Nanobody variants against an actinomycete VOC domain-containing protein

The starting design is a nanobody that sits mostly against loops of its target, a VOC domain-containing protein from Actinomycetes. Every structure and outcome described here is computed rather than measured.

Starting design: QVQLQESGGGLVQPGGSLRLSCAASGFTFSSFIMSWVRQAPGEGREWVSSISSRGRKTYYADSVKGRFTIARDNVKNTLYLLMDSLKSDDTAVYYCARFDKGDVSALSWGQGTQVTVSS

Target: MTVHARLTTITIDCAAPKVLAQFYRDLTGWEITHSDADSAGVGDGPIQLAFQRIDGYESLRWPEDRAHAHLDLAVADVDAATERLLSLGATKPPFQPGQEEWTVLLDPEGHPFCIAKA

Co-folded model of the target and the binder:
């Protein structure tokens, strides 16, 4: 029997919640849902990305460390989005396993996420 | 069972060369991106190089670019790392790693082979 749960929030552990909330707001166009030193988030109504501060947080090193989960996002123009995201604090690692199909970028705290053309 | 077995490590003087090998079994080798990752004593792992499934694209960390060459033999199911102009900073355990084309995480790792560069 299906439980029929509804996804409301994805929570990402981090060092600087406000910095990440700002970054993902600029990436998605979603609105800030809350913002303080221990927690911040962005949302589009039904879904929220929340950023939870963890004392002593240590960033992942991609591709060296295993990512437990990552975001996949569709954009209109991958090259233009990449250029803009780099200016907003993202990093583009030299290893690109997605080649022409998708691009992996790192957010300001090193979380990997992927963008591809919509 | 996926198995990755590295070999070819050893002691070498600065400026020397080594060739590492990684024998792969338990999966369709030619379908996967393969990588070398290294770990120096007391440090985290450092990605070194990757090669696409067919061998057409290669990727290198800035620290090794121009000195190391990654290669693969899809008939023998073997990954290689040709290391030239070795420096003391290259001293590490070198691991062979398997990546899926559609995945941001390594799927499996070998046991490693020690490379020591000292005068």
């Amino acid at each position: 029997m299906t439980v029929h749960a509804r996804l409301t929030t994805i929570t990402i552990d981090c060092a600087a919640p406000k910095v990440l909330a700002q970054f993902y707001r600029d990436l998605t166009g979603w609105e800030i849902t809350h913002s303080d030193a221990d927690s911040a988030g962005v949302g589009d109504g039904p879904i929220q990305l929340a950023f939870q501060r963890i004392d002593g947080y240590e960033s992942l090193r991609w591709p060296e460390d295993r990512a437990h989960a990552h975001l996949d996002l569709a954009v209109a123009d991958v090259d233009a989005a990449t250029e803009r995201l780099l200016s907003l604090g993202a990093t583009k690692p030299p290893f690109q396993p997605g080649q022409e199909e998708w691009t992996v970028l790192l957010d300001p705290e090193g979380h990997p996420f992927c963008i591809a053309k919509a | 069972q996926v198995q990755l077995q590295e070999s070819g490590g050893g002691l070498v003087q600065p400026g020397g060369s080594l060739r590492l090998s990684c024998a792969a079994s338990g999966f369709t080798f030619s379908s996967f991106i393969m990588s070398w990752v290294r770990q120096a004593p007391g440090e985290g792992r450092e990605w070194v190089s990757s090669i696409s499934s067919r061998g057409r694209k290669t990727y290198y960390a800035d620290s090794v670019k121009g000195r190391f060459t990654i290669a693969r033999d899809n008939v023998k199911n073997t990954l290689y790392l040709l290391m030239d102009s070795l420096k003391s900073d290259d001293t590490a355990v070198y691991y062979c790693a398997r990546f899926d084309k559609g995945d941001v995480s390594a799927l499996s790792w070998g046991q490693g082979t020690q490379v020591t560069v000292s005068s």

Numbering is sequential along each chain, with no antibody scheme. Binder residues Ile33, Trp47, Ser50, Tyr59 and Phe99 gather around target Phe95, while CDR3 also reaches target Trp62, Arg66, His70 and Trp102. Each step applies its changes to the template, the best design so far, and is judged against it.

Problem 1. Binder Val104, in CDR3, contacts target Trp62, His70 and Trp102, and its backbone hydrogen-bonds to Trp62. What does p.Val104Leu do?

Solution. The modelled interaction gets stronger, and this variant becomes the template. Leucine keeps those contacts and adds target strand residues Val104, Pro112 and Cys114, probably filling a hydrophobic pocket more completely.

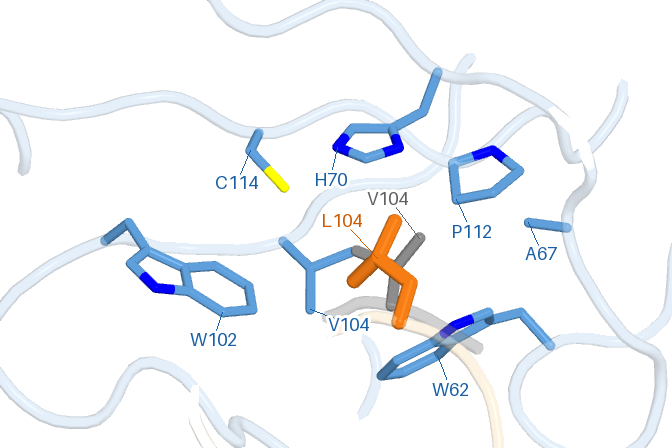
The p.Val104Leu change, with the old side chain gray, the new one orange, and target residues including Trp62, Pro112 and Cys114 blue. Here and below, any dashes link polar atoms that lie close in one sampled model; only those that persist from model to model count as bonds in the text.

Problem 2. Binder Ile33 in CDR1 rests against target Phe95 and Pro97, while Lys57 in CDR2 grazes target Gln99. What follows from p.Ile33Phe/p.Lys57Leu?

Solution. The modelled interaction becomes far weaker, and the binder cannot be placed reliably. Phenylalanine may crowd the target loop, though neither change is tested alone.

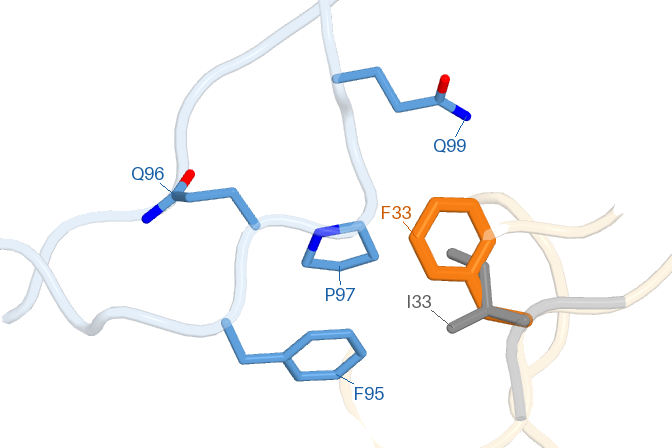
The p.Ile33Phe change beside target Phe95 and Pro97.

Problem 3. Binder Leu104 occupies the pocket by target Trp62; its neighbor Ser105 contacts target Arg66 and hydrogen-bonds to the Ala67 backbone. How does p.Leu104Val/p.Ser105Glu fare?

Solution. A much weaker modelled interaction results, with no dependable arrangement. Valine presumably gives up depth in the pocket, and glutamate lacks serine's hydrogen-donating hydroxyl.

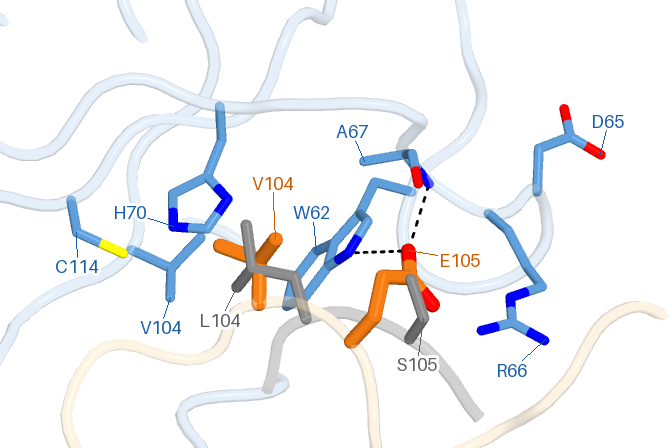
The p.Leu104Val/p.Ser105Glu changes with target Trp62, Arg66 and Ala67.

Problem 4. Binder Tyr59, in CDR2, lies against target Phe95 and Gln96 and hydrogen-bonds to the latter's backbone. What is the effect of p.Tyr59Ile?

Solution. This change alone makes the modelled interaction far weaker and the placement uncertain. Isoleucine has neither the flat ring nor the hydroxyl, both plausible losses.

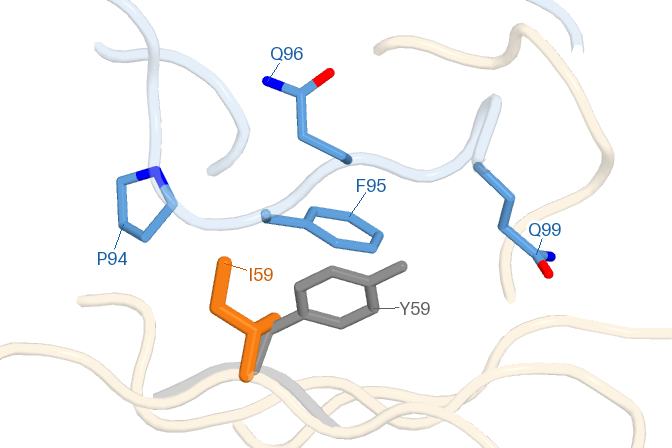
The p.Tyr59Ile variant laid onto the template's pose, near target Phe95 and Gln96.

Problem 5. Binder Ser52, in CDR2, only brushes target Gln99. What happens with p.Ser52Gln?

Solution. The modelled interaction gets weaker. No trustworthy pose emerges, so contacts cannot explain why the longer side chain costs something in this template.

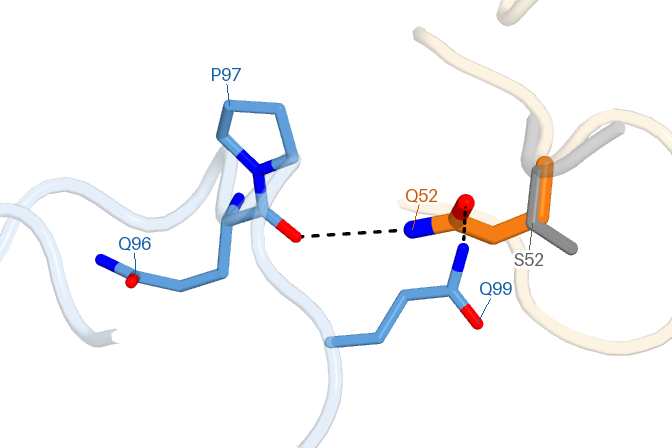
The p.Ser52Gln change near target Gln96, Pro97 and Gln99.

Problem 6. Binder Leu104 reaches target Pro112 and Cys114, and binder Ser105 meets target Arg66 and Ala67. What comes of p.Leu104Ile/p.Ser105Tyr?

Solution. The modelled interaction weakens sharply, leaving the binder's position unresolved. Isoleucine's earlier branching may fit the pocket poorly, or tyrosine may be too large for serine's place.

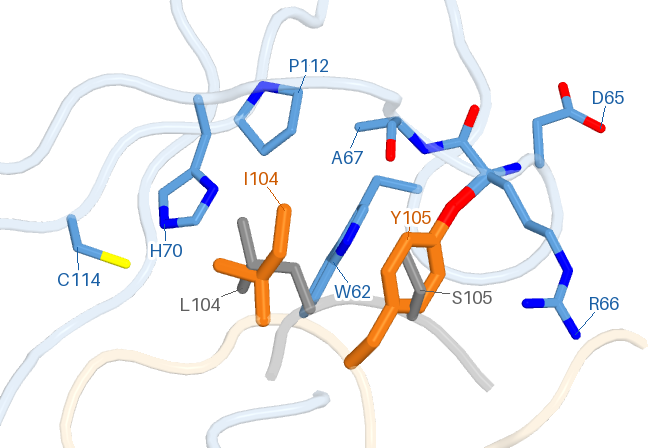
The p.Leu104Ile/p.Ser105Tyr changes with target Trp62, Arg66 and Cys114.

Problem 7. In CDR3, Phe99 touches target Pro63 and Phe95, and Leu104 sits in its pocket. How does p.Phe99Trp/p.Leu104Met compare?

Solution. The modelled interaction is essentially unchanged, and the template stays. Tryptophan adds contact with target Trp62; methionine loses its packing there but keeps the backbone hydrogen bond and the other pocket contacts. Both hydrophobic replacements may be tolerated, or their effects may cancel.

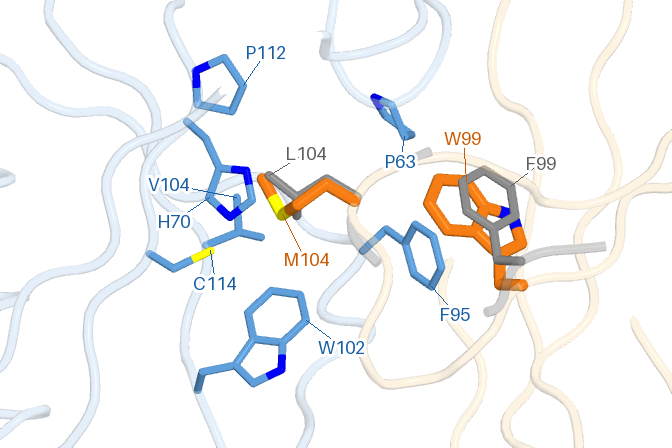
The p.Phe99Trp/p.Leu104Met changes among target Pro63, Phe95, Trp102 and Cys114.

Problem 8. Target Phe95 is touched lightly by Ser35 in CDR1 and more fully by Ser50 in CDR2. What does p.Ser35Ala/p.Ser50Lys do?

Solution. It leaves the modelled interaction much weaker, without a reliable pose. A long, charged lysine probably suits this aromatic surface poorly, although alanine may contribute.

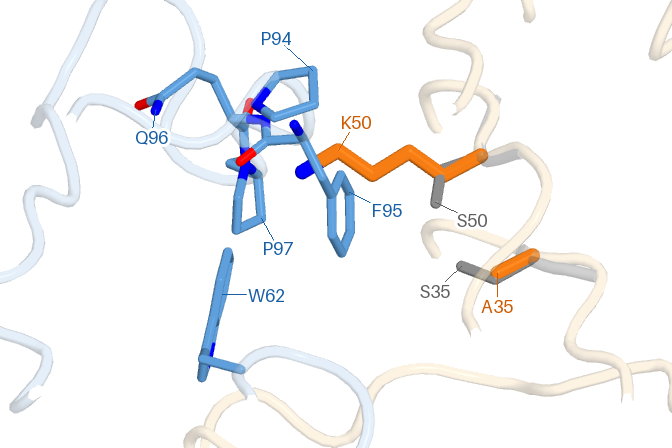
The p.Ser35Ala/p.Ser50Lys variant laid onto the template's pose, near target Trp62 and Phe95.

Problem 9. Binder Ser50 adjoins the ring of target Phe95. What if p.Ser50Tyr puts another ring there?

Solution. The modelled interaction gets far weaker, and no convincing placement is found. Together with the lysine variant, this suggests room for only a small side chain.

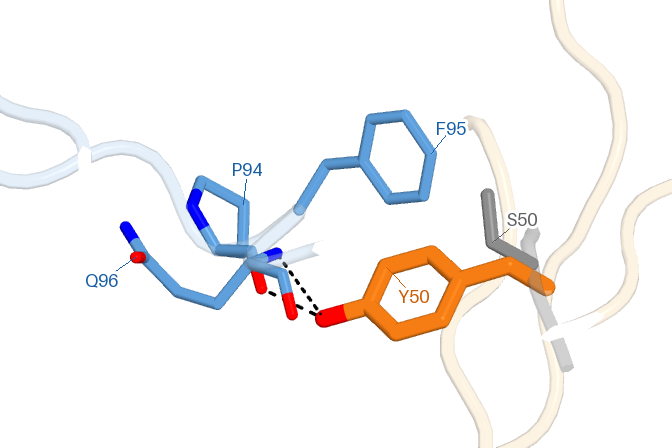
The p.Ser50Tyr change beside target Pro94, Phe95 and Gln96.

Problem 10. Binder Ser52 makes glancing contact with target Gln99. How does p.Ser52Thr, which adds a methyl group, turn out?

Solution. The modelled interaction weakens. Threonine makes fuller contact with target Gln99, so the contacts do not explain the loss.

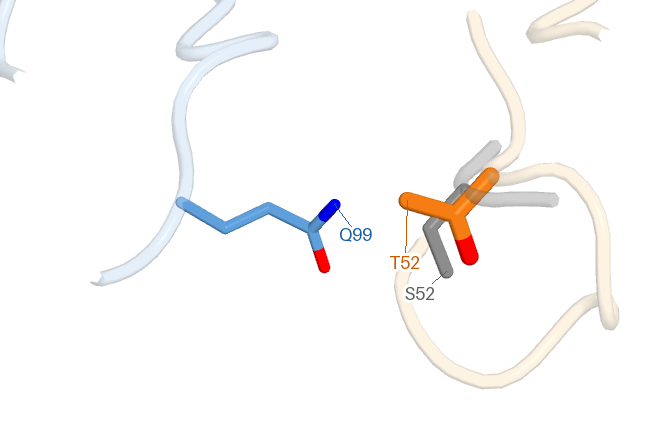
The p.Ser52Thr change next to target Gln99.

Problem 11. Binder Tyr59 engages target Phe95 and Gln96, and binder Leu104 lies by target Trp62 and His70. What results from p.Tyr59Ile/p.Leu104His?

Solution. The modelled interaction is far weaker and the pose uncertain. Step 4 shows that the tyrosine replacement could suffice; polar histidine may also suit the pocket poorly.

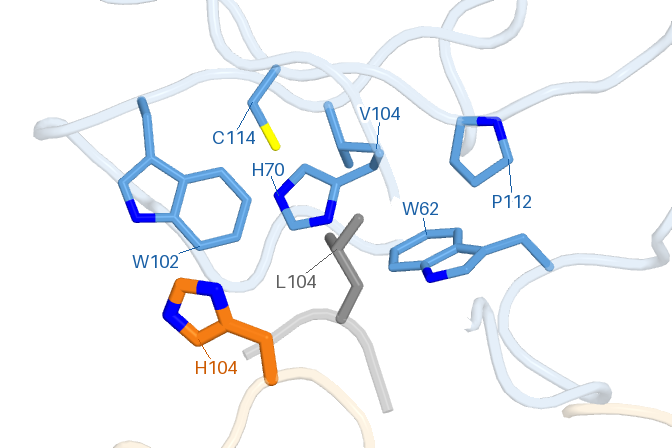
The p.Leu104His change laid onto the template's pose, among target Trp62, His70 and Trp102.

Problem 12. Binder Tyr59 hydrogen-bonds to target Gln96, while Lys101 in CDR3 skims target Pro97 and Trp102. What about p.Tyr59Ile/p.Lys101Leu?

Solution. Again the modelled interaction gets much weaker, with no settled placement. Losing tyrosine is the likely cause, and leucine's own effect cannot be separated.

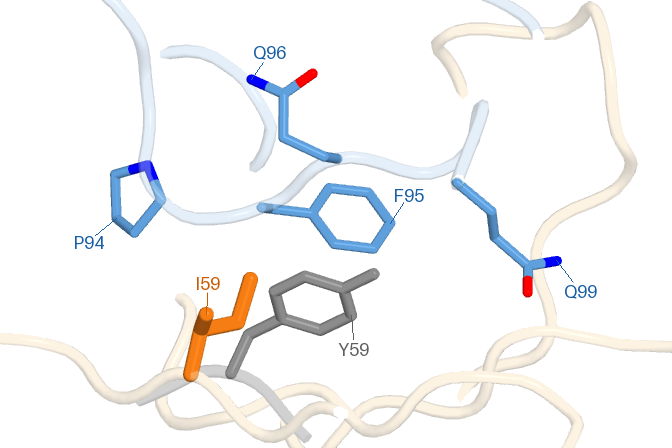
The p.Tyr59Ile change with target Pro94, Phe95 and Gln96.

Problem 13. Arg54 in CDR2 has no persistent target contact, and Gly102 in CDR3 just reaches target Trp102. What does p.Arg54Asp/p.Gly102Lys bring?

Solution. The modelled interaction gets stronger, and both changes enter the template. Binder Asp54 makes no lasting contact, and Lys102 only grazes target His70. Elsewhere, binder Lys57 gains a salt bridge to target Glu100 and binder Lys101 settles against target Pro97 and Trp102, while binder Leu104 loses target Val104 and Pro112. The benefit seems indirect, perhaps from shifted loops, and cannot be assigned to either change.

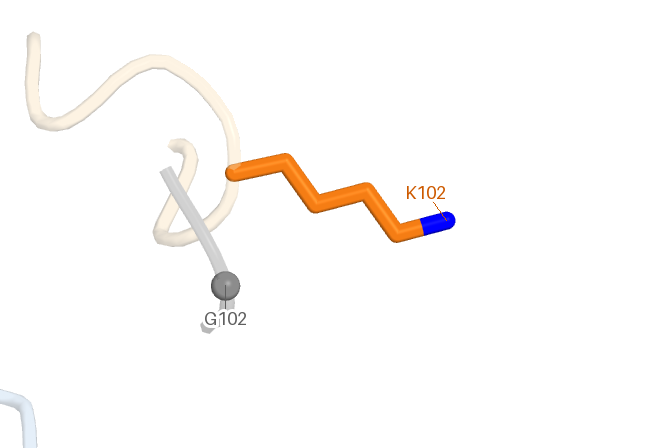
The p.Gly102Lys change, with the old binder laid onto the new pose and no target residue close enough to draw.

Problem 14. Binder Ile33 contacts target Phe95 and Pro97, and binder Tyr59 hydrogen-bonds to the target Gln96 backbone. How does p.Ile33Trp/p.Tyr59Phe fare?

Solution. The modelled interaction weakens greatly, and the pose becomes unreliable. Tryptophan may be too bulky, and phenylalanine lacks the hydroxyl for that bond; either could be responsible.

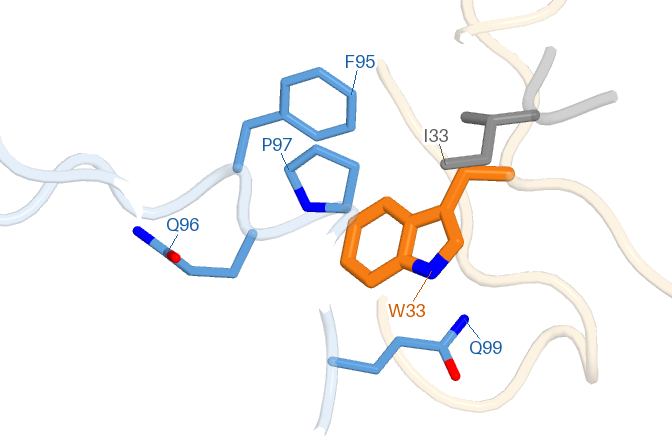
The p.Ile33Trp change beside target Phe95 and Pro97.

Problem 15. Thr28 in CDR1 makes no consistent target contact, whereas binder Leu104 touches target Trp62, His70, Trp102 and Cys114. What follows from p.Thr28Ile/p.Leu104Val?

Solution. A far weaker modelled interaction follows. Valine misses target Cys114, and nearby CDR3 contacts rearrange, with binder Phe99 and Lys101 no longer resting on target Pro97. Since Ile28 remains outside the interface, the shorter side chain at 104 is the likelier cause, consistent with step 1.

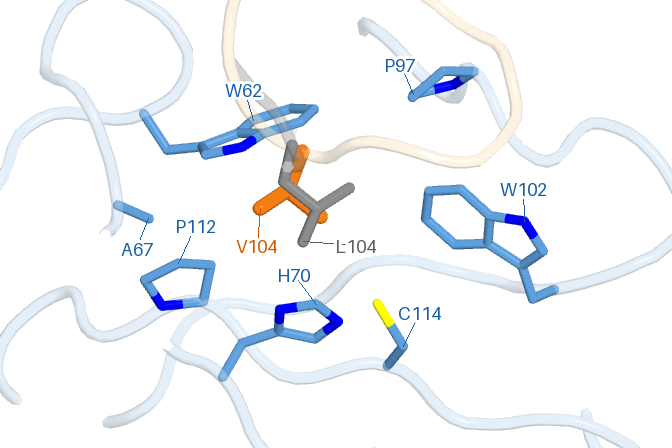
The p.Leu104Val change among target Trp62, His70, Trp102 and Cys114.

Problem 16. Binder Lys101 lies against target Pro97 and Trp102 and hydrogen-bonds to the Pro97 backbone; binder Lys102 brushes target His70. What does p.Lys101Tyr/p.Lys102Leu do?

Solution. The modelled interaction gets weaker, although binder Leu104 regains target Pro112. Tyrosine keeps the packing without the hydrogen bond, and Leu102 stays marginal. Losing that bond, or positive charge near an acidic target loop, may be the cost.

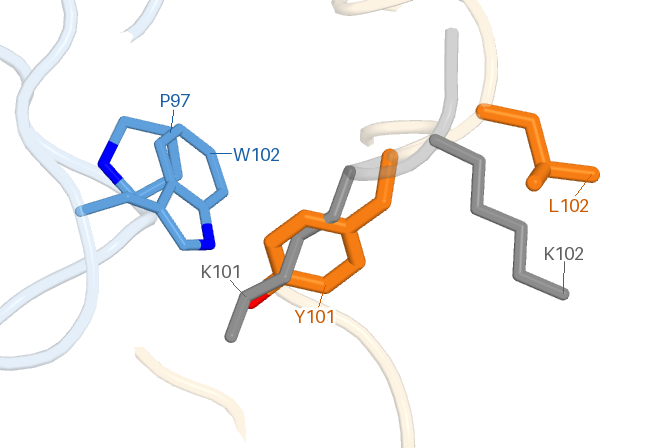
The p.Lys101Tyr/p.Lys102Leu changes with target Pro97 and Trp102.

Problem 17. Binder Ser52 lightly touches target Gln99, and Ala106 in CDR3 has no regular target partner. What happens with p.Ser52Gln/p.Ala106Met?

Solution. The modelled interaction grows stronger, and the template takes both changes. Glutamine hydrogen-bonds to the target Pro97 backbone and lies along Gln99, while methionine reaches target Pro63. Binder Ser105 recovers its bond to target Ala67, though binder Lys101 loses its packing against target Trp102. Because glutamine alone was unfavorable in step 5, it may need methionine or the changes from step 13.

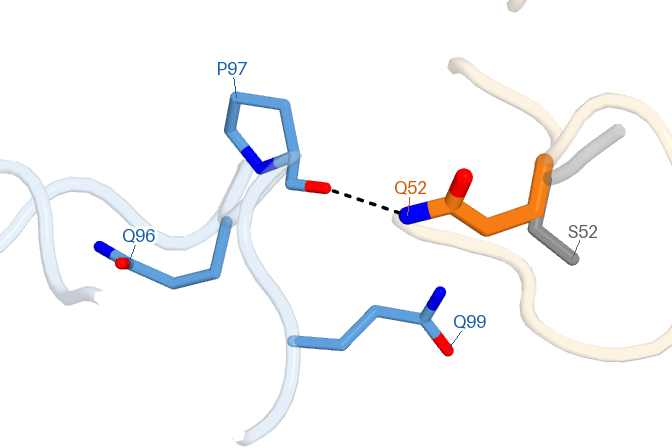
The p.Ser52Gln change alongside target Gln96, Pro97 and Gln99.

Problem 18. Binder Gln52 and Ser105 hydrogen-bond to the target backbone at Pro97 and Ala67, respectively. How does p.Gln52Asn/p.Ser105Thr compare?

Solution. The modelled interaction is weaker. Both bonds disappear, though threonine still contacts target Arg66 and asparagine grazes target Gln99. Asparagine is probably too short, and threonine's methyl may turn its hydroxyl away.

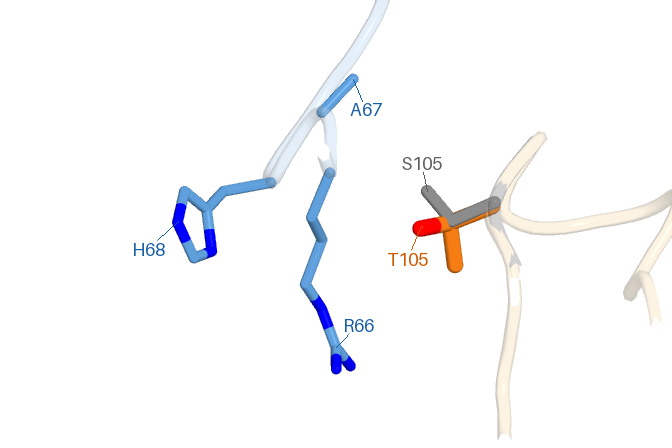
The p.Ser105Thr change near target Arg66, Ala67 and His68.

Problem 19. Binder Tyr59 still rests against target Phe95 and Gln96, bonding to the Gln96 backbone. What is the effect of p.Tyr59Leu?

Solution. The modelled interaction gets far weaker. Leucine touches both residues but cannot form the hydrogen bond. New contacts from binder Arg45, Gln52 and Met106 to target Glu64, Gln99 and Phe95, respectively, do not compensate. Hydrophobic contact alone seems unable to replace tyrosine's ring and hydroxyl.

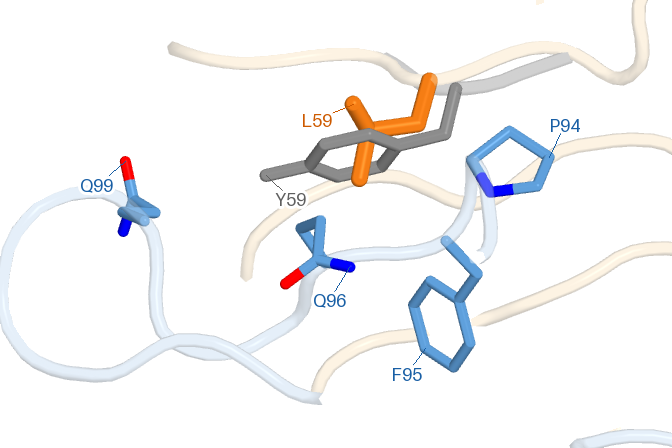
The p.Tyr59Leu change beside target Phe95 and Gln96.

The best design overall is the template from step 17, carrying p.Ser52Gln/p.Arg54Asp/p.Gly102Lys/p.Val104Leu/p.Ala106Met. Its modelled interaction is far stronger than the starting design's, and its interface is predicted with confidence.

Final design: QVQLQESGGGLVQPGGSLRLSCAASGFTFSSFIMSWVRQAPGEGREWVSSIQSDGRKTYYADSVKGRFTIARDNVKNTLYLLMDSLKSDDTAVYYCARFDKKDLSMLSWGQGTQVTVSS

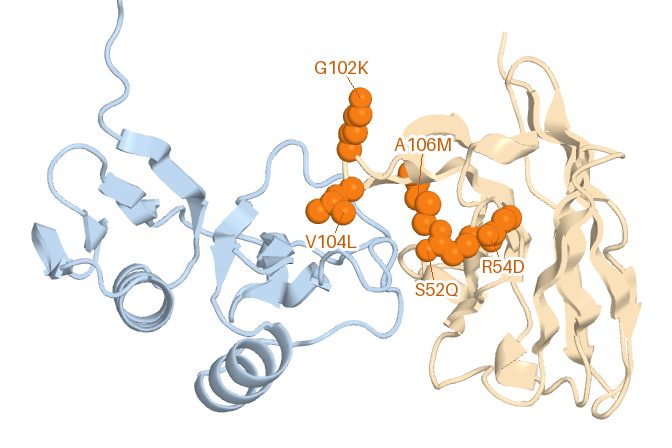
The whole final complex, with the target pale blue, the binder pale orange, and side chains that differ from the start as orange spheres.

The predictions favor a binder that holds two neighboring parts of this target. Around target Phe95 and Pro97, they favor a hydrophobic cradle of binder Ile33, Trp47 and Phe99, a small residue at 50, and tyrosine at 59 bonding to the target backbone. Glutamine at 52 adds another backbone bond, but is favored only in the later template together with Met106, which covers target Pro63.

At the pocket formed by target Trp62, His70, Trp102 and Cys114, they favor leucine at binder position 104, with methionine a possible alternative alongside Trp99. Next to it, binder Ser105 supplies a small hydrogen-bond donor, and binder Asp103 forms a salt bridge with target Arg66. Lysines at binder positions 101 and 102, along with Asp54, belong to the preferred combination, though their separate roles are unresolved.

The predictions argue most directly against aliphatic replacements for binder Tyr59 and bulk at position 50. Evidence that comes mostly from paired changes also disfavors aromatic rings at 33, valine or isoleucine at 104, and side chains larger than serine at 105.